A tryptophan on a beta strand, with a histidine and a threonine on the next strand, marks this site on [ribosomal protein bS18]-alanine N-acetyltransferase from Bacillota. The binder is a nanobody, numbered sequentially along its chain, and every substitution belongs to it. All structures and outcomes here are computed, and none has been checked by experiment.

Target: MLLQDLDQVLQVERRAFTAPWSRAAFLGELVENKLARYVVAELDGRVVGYGGLWLILDEGHVTNIAVDPDYRGRKLGDKLLRTLMSLCAANGGRKMTLEVRVSNTVAQNLYRKYGFERVGLRKGYYTDNKEDAIIMWVDLPPMDRVTAGGELI

Starting nanobody: QVQLQESGGGLVQAGGSLRLSCAASGRTSSLLLVGWFRQAPGKEREFVAAIFLKVGYTNYADSVKGRFTISRDNAKNTVYLQMNSLKPEDTAVYYCAAKESAVRAPEYDYWGQGTQVTVSS

The two are predicted to dock like this:
Amino acid sequence: MLLQDLDQVLQVERRAFTAPWSRAAFLGELVENKLARYVVAELDGRVVGYGGLWLILDEGHVTNIAVDPDYRGRKLGDKLLRTLMSLCAANGGRKMTLEVRVSNTVAQNLYRKYGFERVGLRKGYYTDNKEDAIIMWVDLPPMDRVTAGGELI
Amino acid sequence: QVQLQESGGGLVQAGGSLRLSCAASGRTSSLLLVGWFRQAPGKEREFVAAIFLKVGYTNYADSVKGRFTISRDNAKNTVYLQMNSLKPEDTAVYYCAAKESAVRAPEYDYWGQGTQVTVSS
């Protein structure tokens, strides 16, 4: 993700979430937070999704994975997740964690497909509807396994 | 689950110093990040400084770089904000906030009640 992507990333953010991040929040992550890594998914020169994580010691902490609602069902979330897992492993990551709404069974199934397991719950975590968040972790294999298939756009 | 309590606010003359403390209690081992925010009368709350608790990495707003220092004592579950060379423009209520997950990275999960800092000229 580059600063020039930010307008299109904000469009995806506003379409994907009821409580979207601000421009200032994304700028903080891109410019100020040295631990943060963000990627975009592009189709035909258009940003249609993004993902990000914080690299803390040997752990990747996913901040978000978002896909434009009009582009769902094309495995873009799958590609973004694989790219973040590869990025984490390439930077010395041995584990990843994420959190997902209890109602989001589609995302939970995707995460289980890649070896994420539930380890806990944060009650009332999401501010929009006070929905609980499922905490999931995965151990990352050696880098050559997670880099198969190359980078995503 | 996590409670935050600020202390160390007060009245100080311009050019002076104050040290704010943010004591965390409860399930503090899950915390990733502690930040300081401030709100002056009639203004929006603004970011001041943050520290990643496990790695000690710090980040500062441009308006306070070189004057303020955030630090931690993980054994005491306390984060400090050393404020030097204070200006009247630093007058605000200062809030401590903590984050236990990278999810919704700009939003903090727990907030203190705030402590008043007043810088007189």

What does p.Val55Leu do in CDR2, where valine rests against target Leu57?

Prediction: The modelled interaction gets weaker, so the starting design stays. Leucine keeps that contact and adds target Ile56, which leaves the loss unexplained.

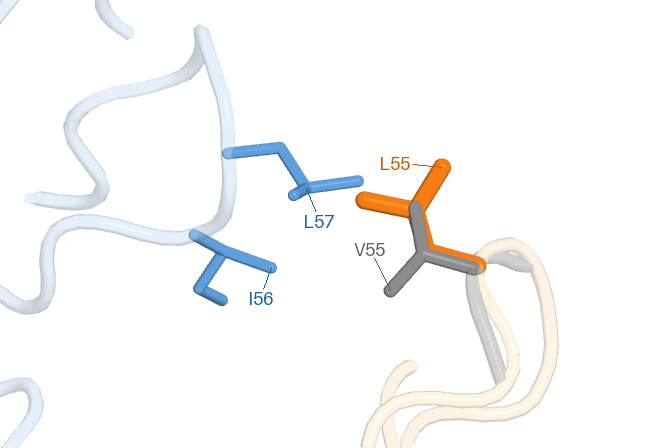
Position 55 in p.Val55Leu beside target Ile56 and Leu57, the old binder laid onto the new pose, with the old side chain gray, the new orange and target residues blue. Each close-up shows one of several predicted models, with close polar atoms joined by dashes; the text counts only contacts that most of the models share.

How does p.Phe52Pro fare, given that this CDR2 phenylalanine packs against target Asn33, Leu35 and Trp54?

Prediction: It is predicted to impair binding severely and is dropped. No reliable pose emerges. Proline probably covers too little of this greasy patch and may distort the backbone.

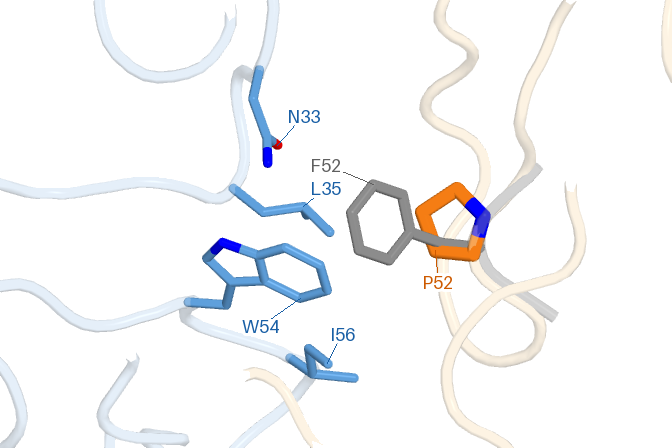
The p.Phe52Pro substitution with target Asn33, Leu35, Trp54 and Ile56.

What about p.Phe52Leu + p.Tyr57Leu, which replaces that ring and a CDR2 tyrosine lying on target Leu35?

Prediction: This mutant is expected to be a weaker binder and is set aside. Both leucines touch target Leu35, and position 52 reaches Ile56, but it loses Asn33 and Trp54. Binder Lys99 also leaves Trp54. Flat rings may cover this surface better, though neither substitution can be blamed alone.

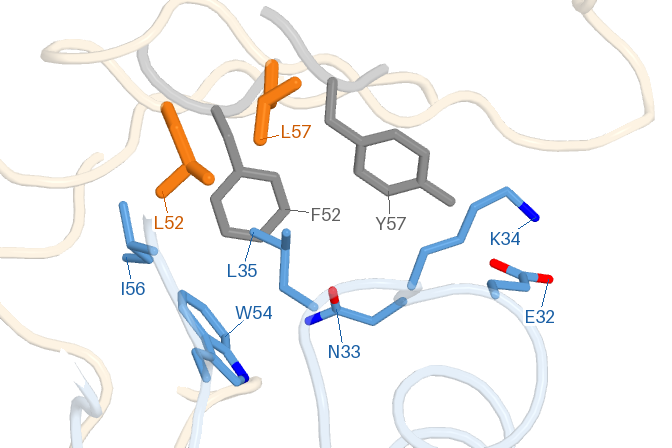
The p.Phe52Leu + p.Tyr57Leu pair with target Glu32 through Leu35, Trp54 and Ile56.

In CDR3, alanine sits against target Trp54, His61 and Thr63. What follows from p.Ala102Leu?

Prediction: Leucine is predicted to destabilize the complex greatly, so alanine stays. The mutant cannot be placed with confidence, suggesting too little room for the larger side chain.

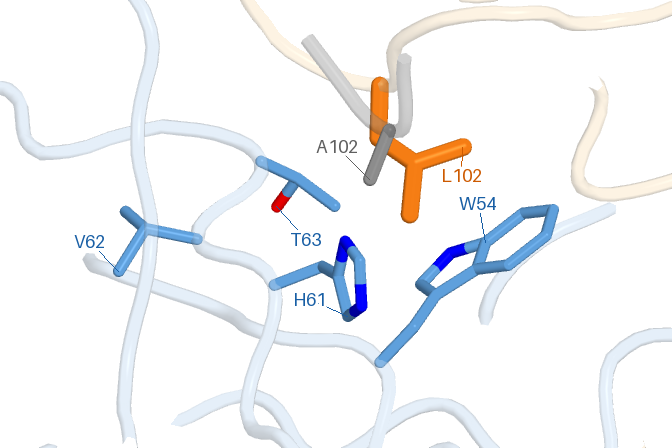
The p.Ala102Leu substitution with target Trp54, His61, Val62 and Thr63.

What happens with p.Arg104Lys, where the CDR3 arginine only grazes target Trp21, Thr63, Tyr125 and Thr127?

Prediction: Modelled binding is essentially unchanged, and arginine is retained. Lysine packs against target Tyr125 and Tyr126 and hydrogen-bonds to the Tyr125 backbone. Either long, positive side chain seems acceptable at this stage.

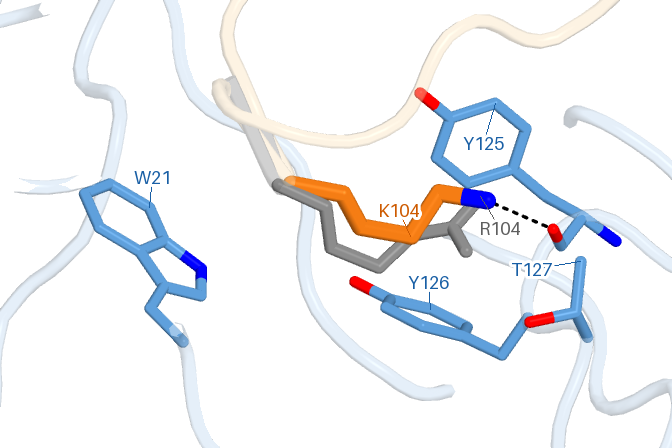
The p.Arg104Lys substitution with target Trp21, Tyr125, Tyr126 and Thr127.

How does p.Ala102Thr affect the spot against target Trp54, His61 and Thr63?

Prediction: The modelled interaction gets much weaker, and the starting design stands. There is no dependable pose. Even a short branched side chain may crowd this position.

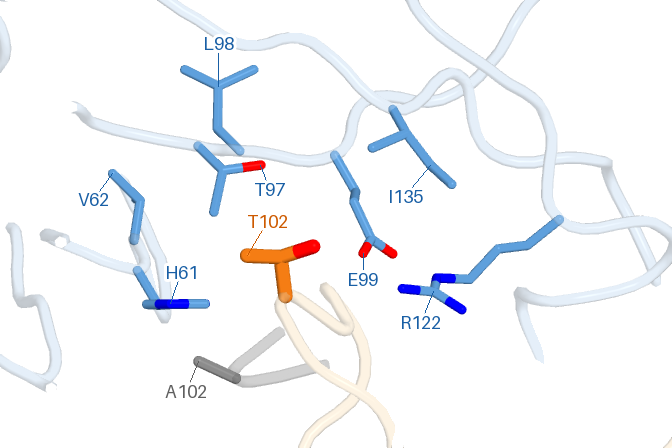
The p.Ala102Thr mutant laid onto the earlier design's pose, near target His61, Val62, Glu99 and Arg122.

The next valine in CDR3 packs against target Glu99 and Tyr125, making a backbone hydrogen bond to the latter. What does p.Val103Tyr bring?

Prediction: It is predicted to improve binding and becomes the best design so far. The ring lies against target Tyr125 and Tyr126. This aromatic packing apparently outweighs losing the hydrogen bond, the Glu99 contact and binder Ala105's contact with target Thr63.

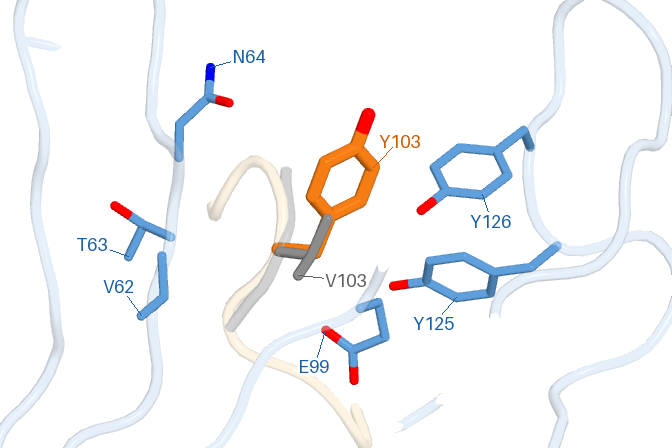
The p.Val103Tyr substitution with target Thr63, Glu99, Tyr125 and Tyr126.

What comes of p.Asp109Trp, at a CDR3 aspartate that just brushes target Tyr125?

Prediction: The complex is predicted to be about as stable as before, so aspartate remains. Tryptophan finds no consistent partner. Binder Tyr108 gains packing against target Tyr125 and Tyr126 and a hydrogen bond to the Thr127 backbone, without evident benefit.

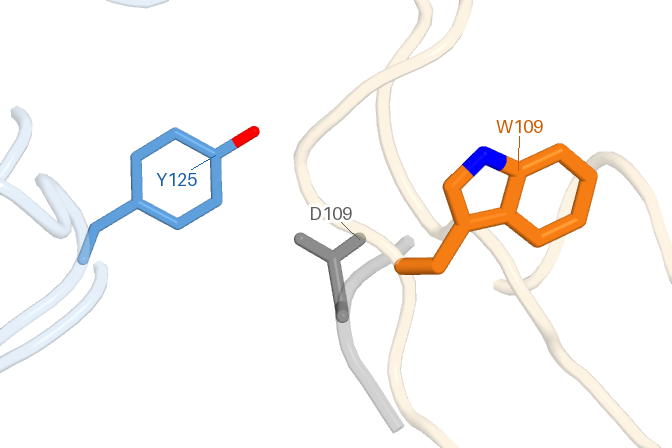
The p.Asp109Trp substitution with target Tyr125.

A CDR1 leucine touches target Trp54, and a CDR3 proline touches target Trp21 and Ala25. What is the effect of p.Leu33Val + p.Pro106Phe?

Prediction: The pair is predicted to stabilize the complex, and this mutant is now the best design so far. Valine keeps target Trp54, while phenylalanine packs against Ala25 alone. Binder Tyr57 gains hydrogen bonds to the backbone of target Glu32 and Lys34. The nanobody may settle more snugly, but the credit cannot be divided.

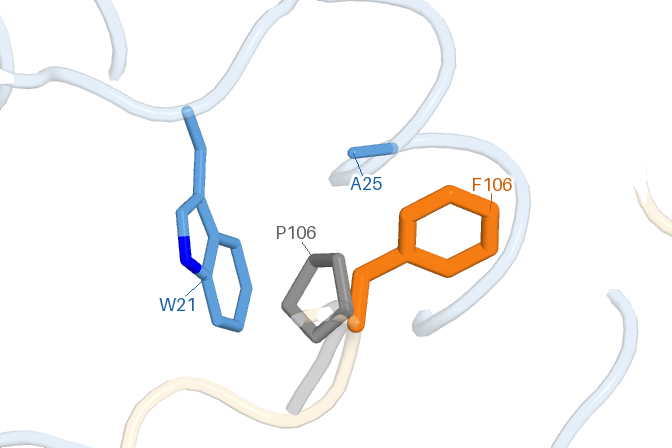
The p.Pro106Phe substitution with target Trp21 and Ala25.

How does p.Tyr103Ile fare, replacing the ring against target Tyr125 and Tyr126?

Prediction: A weaker binder is expected, so tyrosine stays. Isoleucine packs against target Glu99 and loses both tyrosines. Like valine, it probably lacks the broad face that suits them.

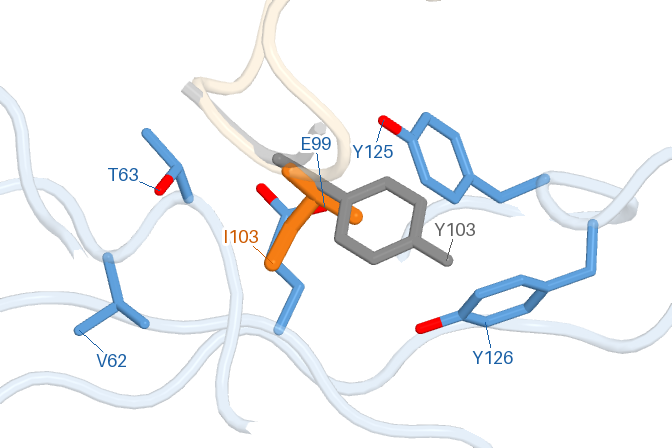
The p.Tyr103Ile substitution with target Glu99, Tyr125 and Tyr126.

What does p.Ala105Ile do in CDR3, where alanine now meets target Trp21, Glu29, Trp54 and Thr63?

Prediction: It is predicted to impair binding and is not kept. Isoleucine touches the same four residues, and binder Tyr57 adds target Asn33. These contacts do not explain the decline, though crowding is plausible.

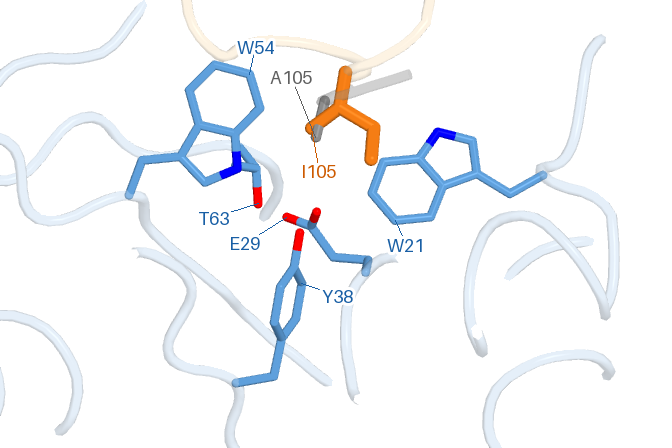
The p.Ala105Ile substitution with target Trp21, Glu29, Tyr38, Trp54 and Thr63.

Binder Tyr57 bonds to the backbone of target Glu32 and Lys34 and packs against Lys34 and Leu35, while binder Ala102 meets target Trp54, His61 and Thr63. What about p.Tyr57Arg + p.Ala102Val?

Prediction: The modelled interaction weakens sharply, and both substitutions are discarded. No convincing pose is found. Valine fits the pattern of crowding at 102, but the loss of tyrosine could also contribute.

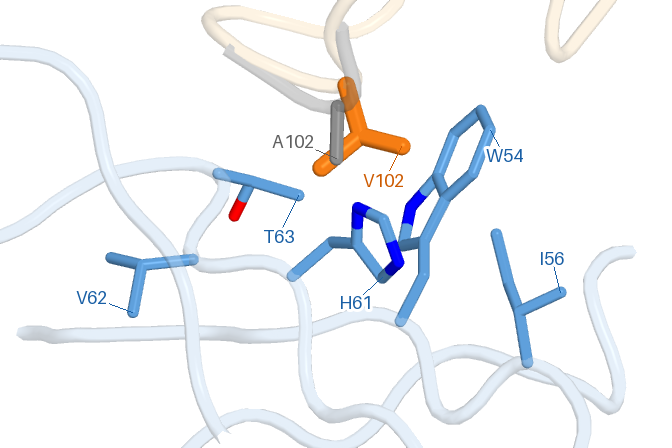
The p.Ala102Val substitution with target Trp54, Ile56, His61, Val62 and Thr63.

What happens when p.Ala102Ser adds a hydroxyl to the side chain facing target Trp54, His61 and Thr63?

Prediction: This mutant is expected to be a far weaker binder, and alanine is kept. Serine retains all three contacts and hydrogen-bonds to the target Val62 backbone, while binder Ser101 gains packing and a hydrogen bond with target Tyr125. Extra bonds evidently guarantee nothing. Perhaps the space comfortably holds no more than a methyl group.

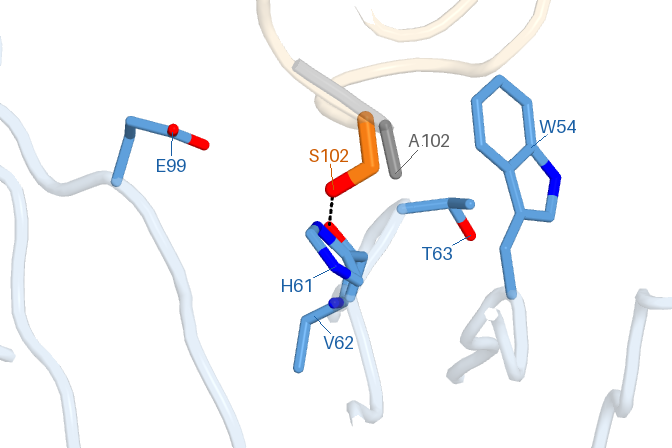
The p.Ala102Ser substitution with target Trp54, His61, Val62, Thr63 and Glu99.

Binder Arg104 now forms a salt bridge with target Glu13, packs against Trp21, and hydrogen-bonds to the Ala19 backbone and, through its own backbone, to that of Thr63. Binder Tyr103 lies against target Tyr125 and Tyr126. How does p.Tyr103Glu + p.Arg104Ser fare?

Prediction: The pair is predicted to destabilize the complex substantially and is dropped. Glutamate still touches target Tyr125 but sits near the similarly charged Glu99. Serine keeps only target Trp21, adding a hydrogen bond to it, and binder Tyr57 picks up target Asn33. Repulsion and the lost salt bridge may both matter.

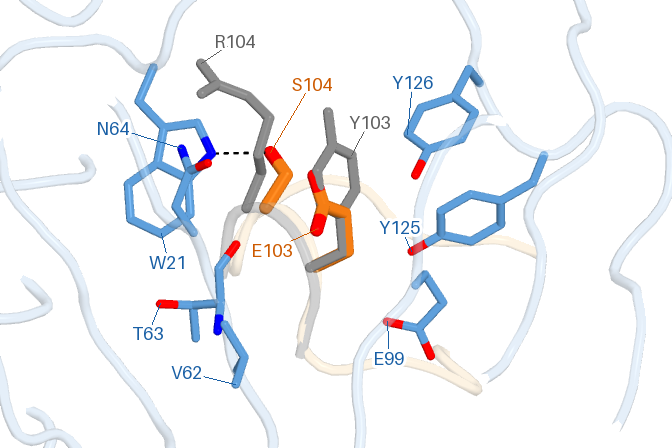
The p.Tyr103Glu + p.Arg104Ser pair with target Trp21, Thr63, Glu99, Tyr125 and Tyr126.

What follows from p.Phe52Lys + p.Arg104Thr, replacing the ring on target Leu35, Trp54 and Ile56 and the arginine paired with target Glu13?

Prediction: Binding is predicted to be badly impaired, so the best design so far stands. The pose is too uncertain to read. A charge on the hydrophobic patch or the missing salt bridge could be responsible.

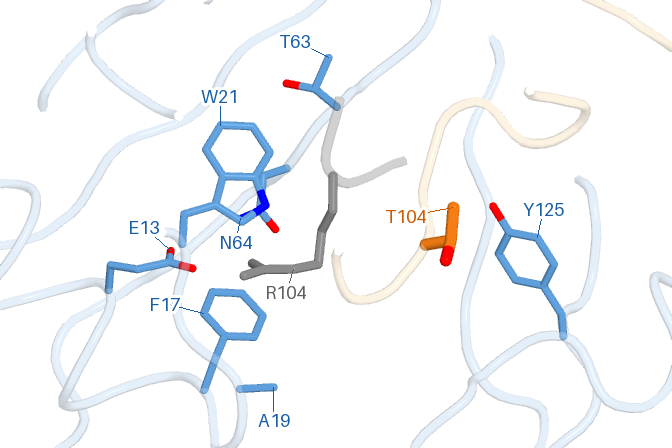
The p.Arg104Thr substitution, with the mutant laid onto the earlier design's pose, near target Glu13, Ala19, Trp21 and Thr63.

What does p.Tyr103Phe do, removing the hydroxyl from the ring against target Tyr125 and Tyr126?

Prediction: The modelled interaction holds about steady, and tyrosine is retained. Phenylalanine touches the same two residues, suggesting that the ring matters more than its hydroxyl.

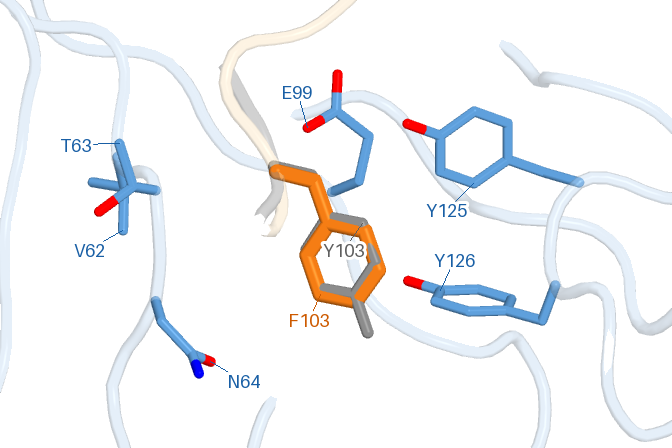
The p.Tyr103Phe substitution with target Thr63, Glu99, Tyr125 and Tyr126.

The best design overall carries p.Leu33Val + p.Val103Tyr + p.Pro106Phe. It has a confidently modelled interface and is expected to be a much stronger binder than the start.

Final nanobody: QVQLQESGGGLVQAGGSLRLSCAASGRTSSLLVVGWFRQAPGKEREFVAAIFLKVGYTNYADSVKGRFTISRDNAKNTVYLQMNSLKPEDTAVYYCAAKESAYRAFEYDYWGQGTQVTVSS

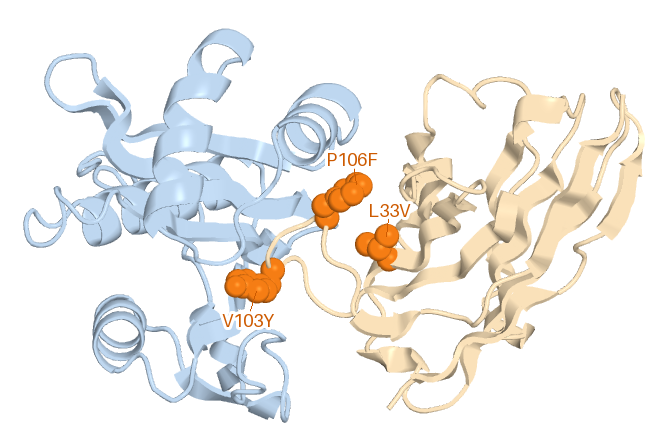
The final complex, with the target pale blue, the binder pale orange and side chains that differ from the start as orange spheres.

The predictions favor a binder that surrounds target Trp54 with closely fitting nonpolar side chains. Alanine is preferred at binder 102, against target Trp54, His61 and Thr63, and also at 105. Binder 103 wants an aromatic ring against target Tyr125 and Tyr126. In CDR2, the predictions favor keeping Phe52 and Tyr57 over target Leu35, and Val55 against target Leu57. Binder Val33 and Phe106 are supported only as a pair. A long, positive side chain at 104 appears suitable, with arginine reaching target Glu13. Salt bridges from binder Lys54, Lys65 and Glu100 to target Glu59, Glu32 and Arg122, respectively, are modelled but were not probed.

The predictions argue against enlarging either alanine, putting proline at 52 or giving up the ring at 103. Charges at 52 or 103 also look unfavorable, though they were tried only alongside other substitutions.